The target is a DUF1292 domain-containing protein from Bacillales. Its binding site is strongly acidic and consists of a helix near the C-terminus, the tail that follows it, and a short stretch from the middle of the chain.

Target sequence: MANDERIVPVPQERLREVFGNEIELVSEHGSLDKFEIKAEFQLGPYVYAALQSSAMKKEQEVELFRVILTDNGEPQLETIEDDDEWELAAEAYDDLLFANDEMP

The starting design is an 88-residue minibinder: PPRLNFPAKNDEEYIRALNAEVERRIARVLRALRGGASRDEARRELRELRRELRALMVQLQGDPRFVRARWRIRDYMKRIFNIIMALR

Co-folded model of the target and the binder:
């Protein structure tokens, strides 16, 4: 069991329960871009989501956001401004992506 | 940027080619740092290498011929993460 003193990602489904498998985000230019919800997970005190557009899928890129709840309980996405926090979330995403892989 | 590709016939050859390429890429980044590249530039280059390794994992996913190669790729991804954090 990986809960001795290490923080491991724990899958969450809040975004998919509200939005299904895809979410639309408004770009800085006002256009709507579609993103697949690749993962949502709790890592320590925060919940994160990994999102991927079709263009990002070709390059195996993801966008990572914090998931926060508004006062009325609706989930929203928040930019991760701290690069170190972003890296921790990205590492956790990769752990989840390969969790079912066989290990020697 | 071009994707990594190792057209090896077996797991051992795959891992040998993977090791050589990843270690060369990391050494190049570290040398660039000593030569004046910023930490942000180095971290960006390492994120790109990690993305390329993720693409290899996806390509090999579920293929029983390359179980050890996938383990090595995952190990490199974790090592790259640790290097990125050490550069902060």

The binder's second and third helices face the site with a mixture of basic and hydrophobic side chains. All structures and binding effects described here come from computed models of the complex, not from measurements. Each design makes substitutions in the current lead, meaning the best binder so far, which at first is the starting design.

What happens with p.Arg51Leu + p.Arg70Thr? The pair is computed to be strongly unfavorable. In the current lead, Arg51 on helix 2 forms a salt bridge and a backbone hydrogen bond with target Glu59, while Arg70 on helix 3 pairs with target Asp101. The new design has no reliable binding pose. Losing positive charge against an acidic surface is a likely cause, but the effects of the substitutions cannot be separated.

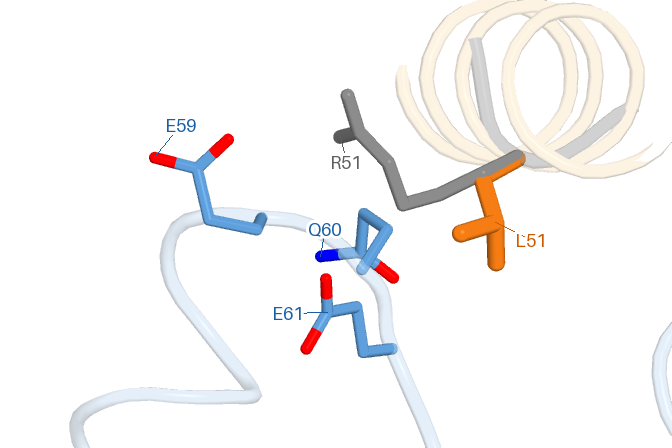
The p.Arg51Leu substitution is overlaid on the earlier pose, with the old side chain gray, the new one orange, and target Glu59, Gln60 and Glu61 blue. The close-ups each come from a single predicted structure, whose polar contacts are dashed; some don't hold up in repeat predictions, and the text doesn't count them.

How does p.Phe81Lys fare? It is predicted to weaken binding. Binder Phe81, on helix 3, lies against target Glu87, Leu88 and Glu91. Lysine gains a salt bridge to Glu91 but leaves the other residues uncovered, and binder Arg43 loses its bridge to target Asp84. Even among glutamates, a broad ring resting on their carbon stems seems worth more than another charge pair.

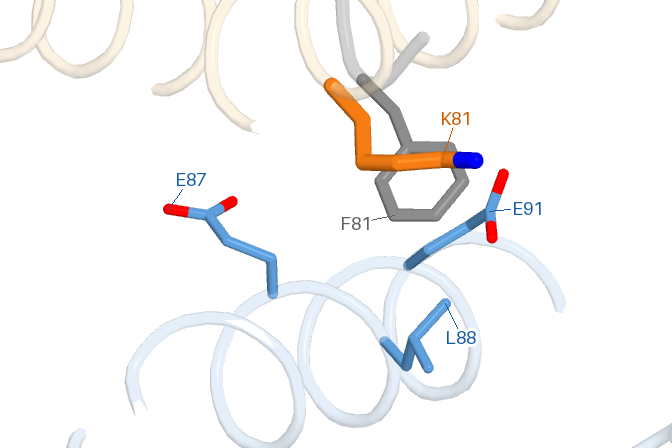
Target Glu87, Leu88 and Glu91 are shown around p.Phe81Lys.

What does p.Asp11Glu + p.Arg68Tyr do? The calculation favors it, and this design becomes the current lead. Binder position 11, on helix 1, has no lasting target contact before or after. On helix 3, Arg68 only grazes target Pro104, whereas tyrosine rests against it. Binder Arg54 and Val58 also gain contact with target Phe98, and binder Arg74 pairs with target Glu91. Aromatic rings pack well on proline, which offers a plausible explanation, although neither substitution is tested alone.

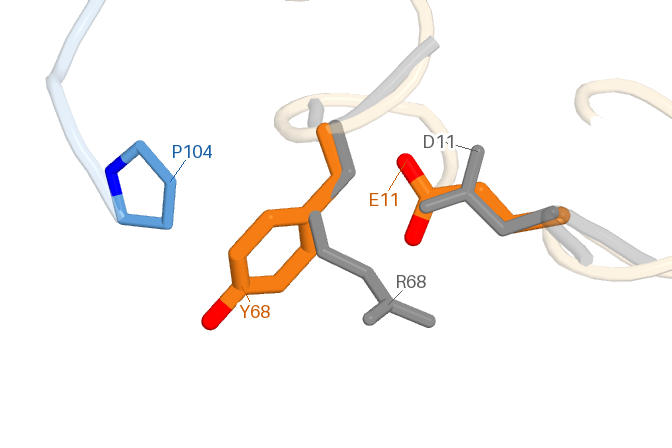
This view of p.Asp11Glu + p.Arg68Tyr includes target Pro104.

How does p.Phe81Lys behave in this new background? The predicted effect is again negative. The lysine now reaches target Glu87 as well as Glu91, but still misses Leu88. New contacts appear elsewhere, yet binder Arg43 again parts from target Asp84, and binder Arg51 loses its hydrogen bond to target Glu59. The repeated result suggests that a flexible, charged chain is a poor stand-in for this ring.

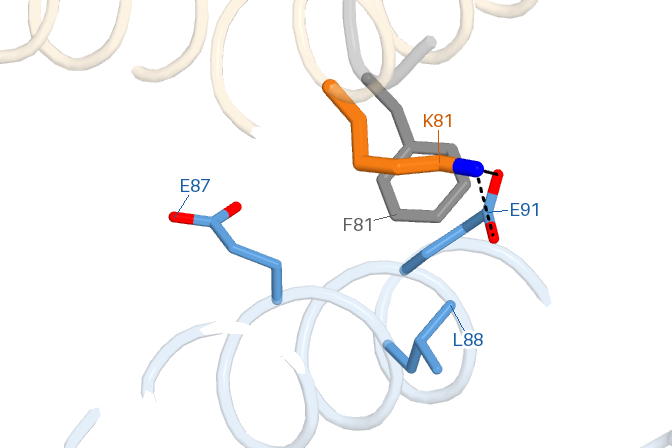
The p.Phe81Lys substitution appears beside target Glu87, Leu88 and Glu91.

What is the effect of p.Met57Glu? It is heavily disfavored by the calculation. Binder Met57, on helix 2, nestles against target Phe98, and with glutamate there the complex cannot be placed with confidence. The substitution probably both spoils a hydrophobic contact and brings a negative charge toward an already acidic surface.

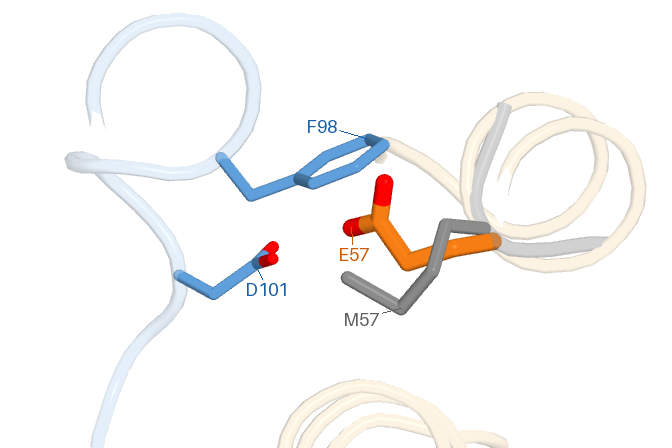
An overlay on the earlier pose shows p.Met57Glu with target Phe98 and Asp101.

Where does p.Arg74Ile leave the design? Binding is predicted to weaken greatly. From helix 3, binder Arg74 forms salt bridges with target Glu91 and Asp95 and lies along Asp94. The isoleucine design yields no dependable pose. A short, branched, uncharged side chain has neither the reach nor the charge to engage that acidic cluster, which likely explains the loss.

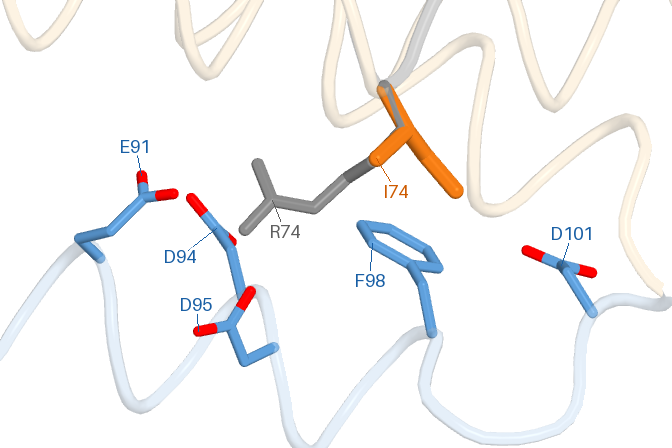
Laid onto the earlier pose, p.Arg74Ile is seen with target Glu91, Asp94, Asp95, Phe98 and Asp101.

What comes of p.Met77Ser + p.Phe81Lys? The predicted effect is strongly negative. These helix 3 neighbors form a hydrophobic strip, with Met77 covering target Asp94 and Phe98, and Phe81 covering target Glu87, Leu88 and Glu91. Without them, no convincing complex emerges. Since p.Phe81Lys alone costs less in the same lead, the small, polar serine appears to add to the damage.

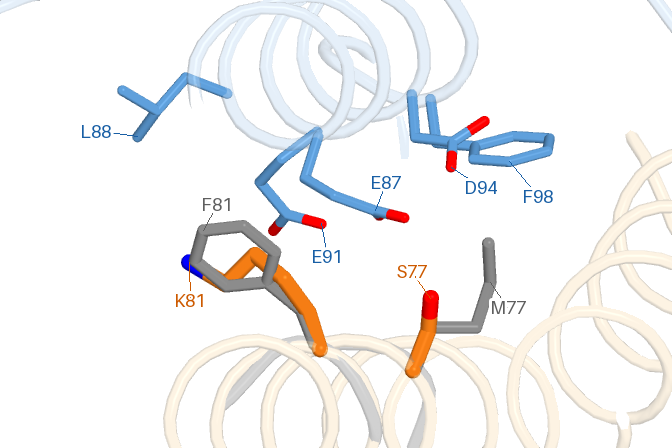
The earlier pose frames p.Met77Ser + p.Phe81Lys with target Glu87, Leu88, Glu91, Asp94 and Phe98.

How does the binder respond to p.Tyr68Trp? The substitution is computed to be about neutral, so the current lead keeps Tyr68. Tyrosine rests on target Pro104, while tryptophan settles on neighboring Met103 instead. The larger ring seems to trade one nonpolar contact on the tail for another of similar value.

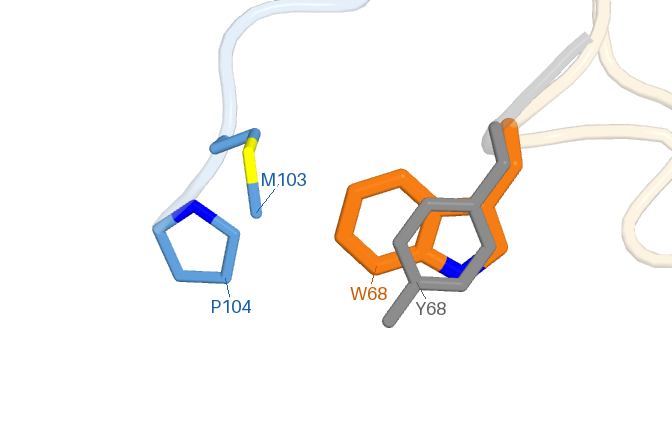
Target Met103 and Pro104 accompany p.Tyr68Trp.

What about p.Phe81Asn? It is computed to be highly unfavorable. The ring that spans target Glu87, Leu88 and Glu91 gives way to a short amide, and the binding pose becomes uncertain. Asparagine fares worse than lysine here, perhaps because lysine at least offers a long carbon chain and a complementary charge.

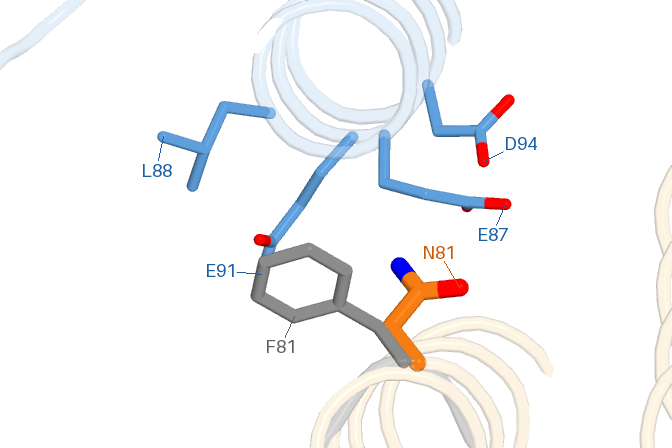
The close-up shows p.Phe81Asn with target Glu87, Leu88, Glu91 and Asp94.

What follows from p.Arg88Tyr? The calculation strongly disfavors it. Arg88, the binder's last residue, sits just beyond helix 3, where it touches target Asp84 and forms a salt bridge with it. The tyrosine design has no well-defined placement on the target. A neutral ring cannot replace that charge pair, so attraction at this edge of the site may matter.

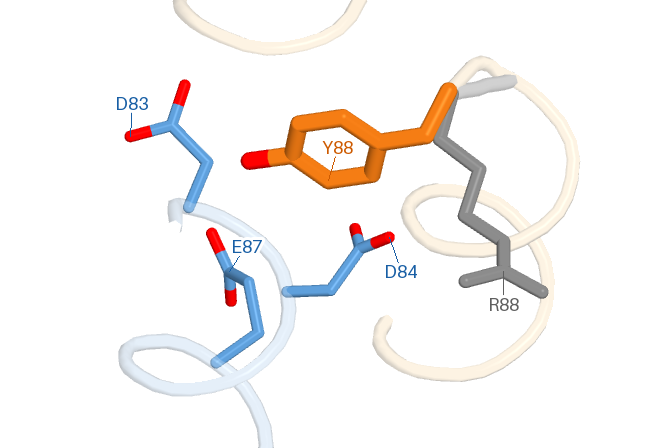
Target Asp83, Asp84 and Glu87 are drawn with p.Arg88Tyr, overlaid on the earlier pose.

How does p.Arg70Glu turn out? It is predicted to weaken binding sharply. Binder Arg70 lies against target Asp101 in a salt bridge, and reversing its charge leaves no trustworthy model of the complex. Attraction presumably turns into repulsion. This design shows that position 70 is sensitive on its own, though it does not reveal what the earlier threonine cost.

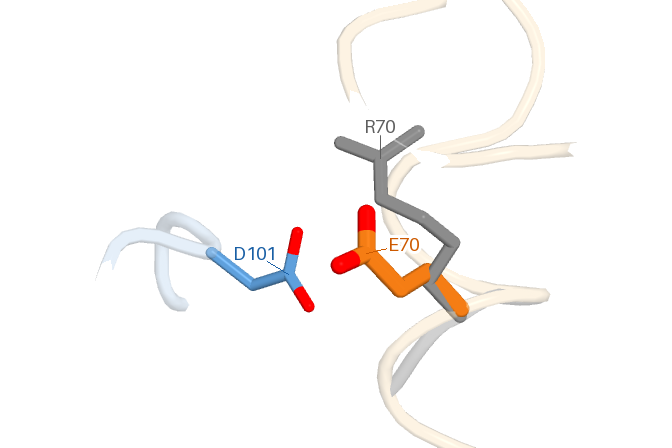
The p.Arg70Glu substitution is placed on the earlier pose near target Asp101.

What does p.Arg50Lys bring? Its predicted effect is positive, and Lys50 is carried forward in the current lead. On helix 2, the outgoing arginine pairs with target Glu87, whereas lysine pairs with both Glu87 and Glu91. Elsewhere, binder Arg51 loses its packing against target Glu59, and binder Arg54 its hydrogen bond to the backbone of target Gln60. The compact charged tip of lysine may fit between the glutamates well enough to outweigh those losses.

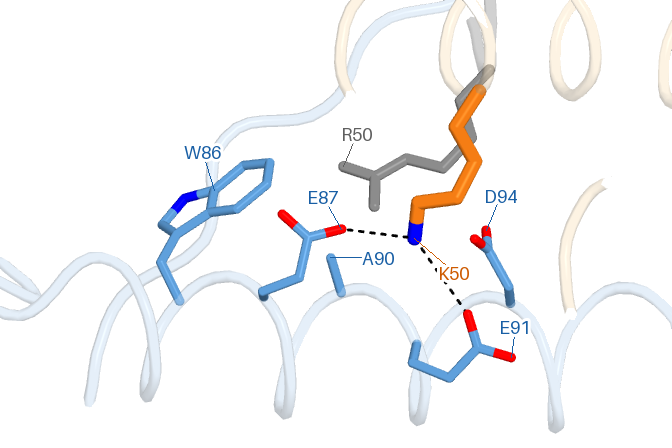
Around p.Arg50Lys are target Trp86, Glu87, Ala90, Glu91 and Asp94.

What is the result of p.Val58Ile + p.Asn82Asp? Predicted binding is essentially unchanged, and the current lead stands. Like valine, isoleucine at position 58 of helix 2 touches target Gln60 and Phe98. Binder position 82, on helix 3, makes no persistent target contact as either residue. A flat result from a pair can mean that neither substitution matters or that their effects cancel.

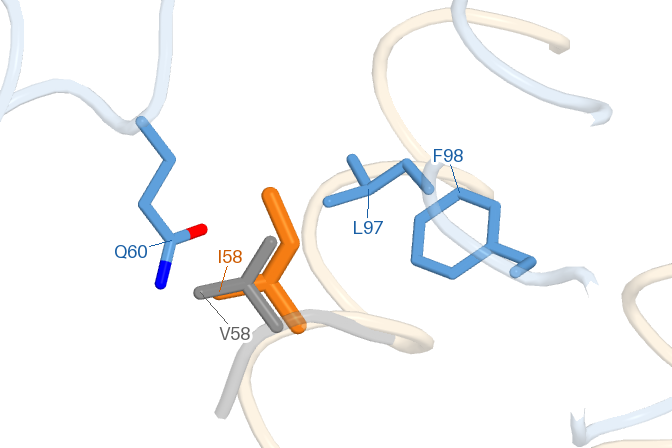
Target Gln60, Leu97 and Phe98 are shown with p.Val58Ile.

How does p.Val58Ala compare with the current lead? It is computed to be far less favorable. Binder Val58 fits against both target Gln60 and Phe98, linking separate stretches of the target chain. With alanine, the models offer no secure pose. A lone methyl group is probably too small to fill that space, however well alanine suits a helix.

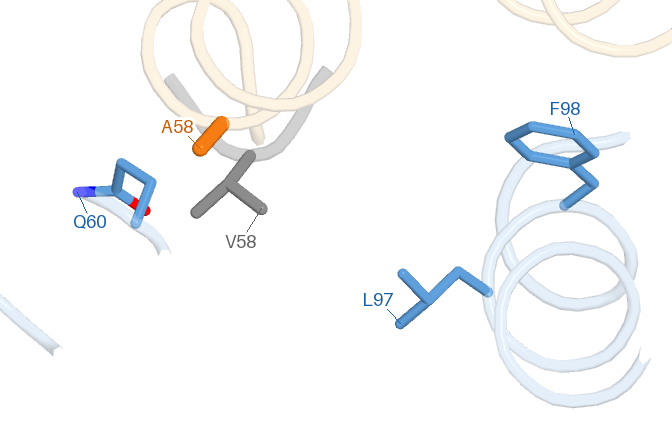
The view centers on p.Val58Ala, with target Gln60, Leu97 and Phe98.

What happens with p.Trp71Tyr? This design is disfavored by the calculation. Binder Trp71, on helix 3, spreads across the target's tail from Asp101 to Pro104, while tyrosine keeps no consistent hold on the target. Binder Arg54 and Val58 also lose touch with target Phe98, despite some new contacts elsewhere. The tail seems to need the broad face of the indole ring.

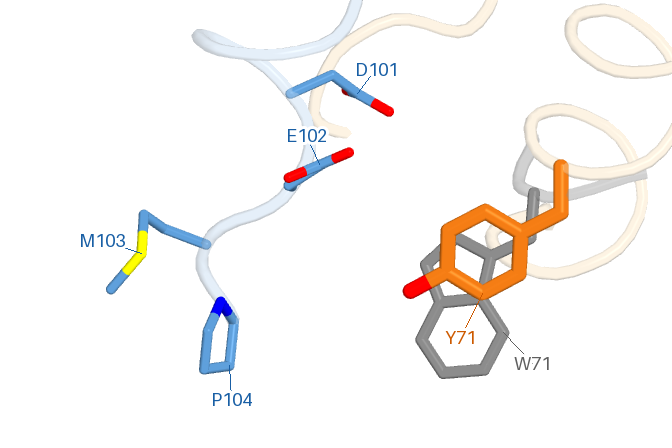
Target Asp101, Glu102, Met103 and Pro104 appear with p.Trp71Tyr.

How does p.Met77Tyr + p.Ile84Asn fare? The predicted effect is large and negative. On the binder's third helix, Met77 contacts target Asp94 and Phe98, and Ile84 leans on target Glu87. The new design cannot be positioned reliably. A rigid tyrosine might crowd a space that suits flexible methionine, and asparagine might give up useful packing, but either or both could be responsible.

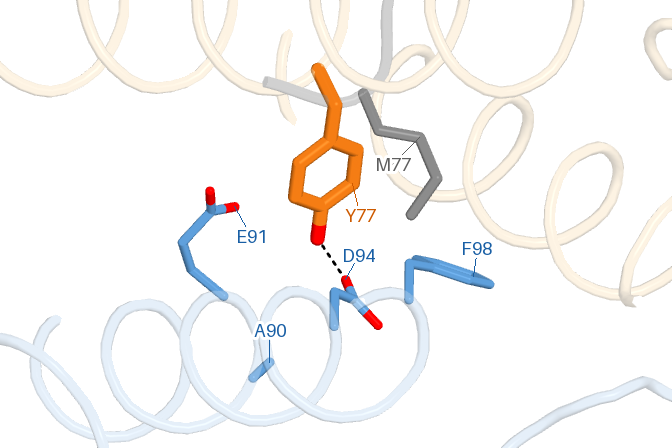
The p.Met77Tyr substitution is drawn with target Ala90, Glu91, Asp94 and Phe98.

What does p.Val58Pro + p.Trp71Tyr do? The combination is predicted to weaken binding severely. It alters both the contact of binder Val58 with target Gln60 and Phe98 and the hold of binder Trp71 on the target's tail, and no credible pose remains. The loss exceeds that of p.Trp71Tyr alone, so proline appears to add harm, plausibly by distorting helix 2, since it cannot donate a backbone hydrogen bond.

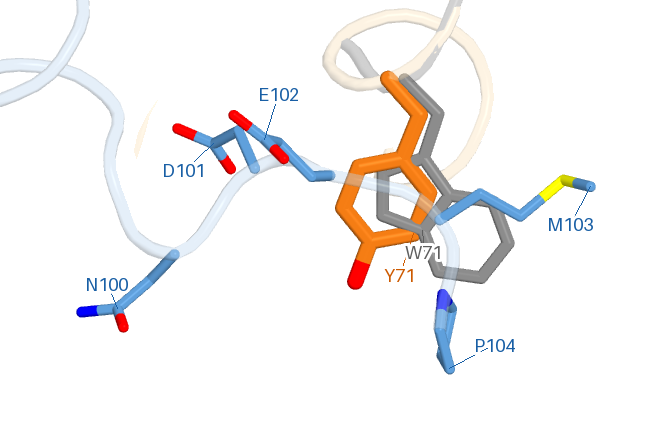
Superimposed on the earlier pose, p.Trp71Tyr is shown with target Asn100 through Pro104.

What comes of p.Val58Ile + p.Met77Ser? It is computed to be unfavorable. Binder Ile58 keeps target Gln60 but shifts from Phe98 to Leu97. Binder Ser77 only brushes target Glu91 and Asp94, giving up methionine's packing against Asp94 and Phe98. Binder Lys78 gains salt bridges to target Glu91 and Asp95, but these apparently do not make up for the looser grip on Phe98, to which both substitutions may contribute.

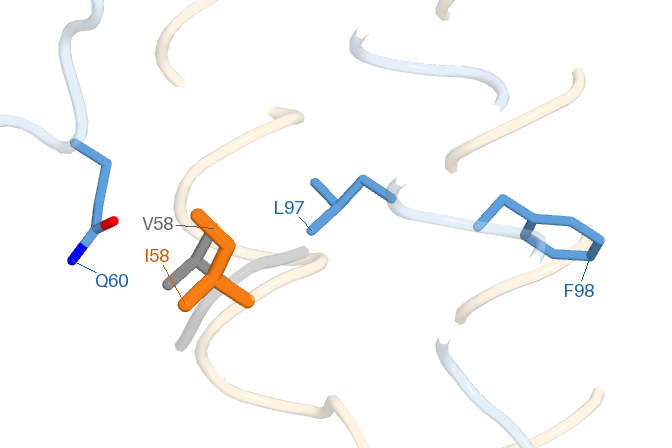
Here p.Val58Ile is seen alongside target Gln60, Leu97 and Phe98.

What is the effect of p.Asn82Asp by itself? It is predicted to strengthen binding, and this design becomes the current lead. Neither side chain stays in contact with the target. Farther away, binder Arg51 regains its packing against target Glu59 but loses a salt bridge to Glu61, and binder Arg54 recovers its hydrogen bond to the backbone of target Gln60. The contacts offer no direct explanation for the gain. Because the same substitution is neutral when joined with p.Val58Ile, isoleucine probably carries an offsetting cost.

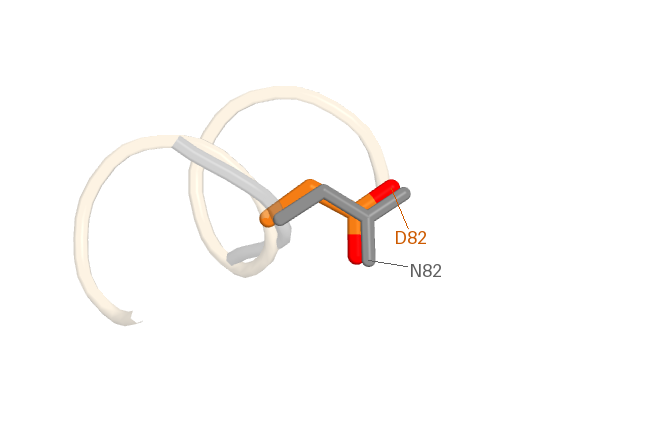
The close-up shows p.Asn82Asp, with no target residue near enough to draw.

This last design is the best overall. It carries p.Asp11Glu + p.Arg50Lys + p.Arg68Tyr + p.Asn82Asp, has a confidently modelled interface, and is computed to be far more favorable than the starting design.

Final sequence: PPRLNFPAKNEEEYIRALNAEVERRIARVLRALRGGASRDEARRELRELKRELRALMVQLQGDPRFVYARWRIRDYMKRIFDIIMALR

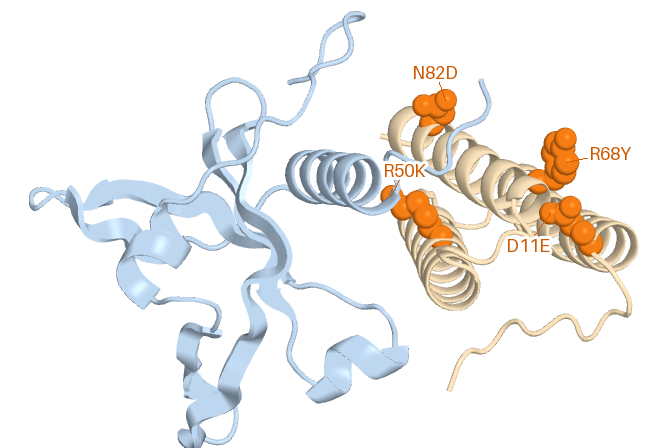
The whole final complex shows the target in pale blue and the binder in pale orange, with side chains that differ from the start as orange spheres.

For this target, the predictions favor well-fitted hydrophobic side chains bordered by positive charge. On the binder, Met57, Val58 and Met77 gather around target Phe98, and valine appears to be the best size tried at position 58. Binder Phe81, flanked by Ile84 and Met85, supplies a broad nonpolar surface for the target helix. The target's tail is best served by tryptophan at binder position 71, with tyrosine and tryptophan about equally acceptable at 68.

Around that core, the models favor basic residues within reach of the target's acids: binder Arg70 for target Asp101, binder Arg74 for target Glu91 and Asp95, binder Arg88 near target Asp84, and lysine at binder position 50 for target Glu87 and Glu91. Binder Arg43, Arg47, Arg51, Arg54 and Lys78 also form salt bridges, though none is tested alone, and aspartate is favored at position 82, away from the interface. The predictions argue against acidic residues facing the site, removing the arginine charges, shrinking the hydrophobic side chains or trading them for polar ones, and putting proline in an interface helix.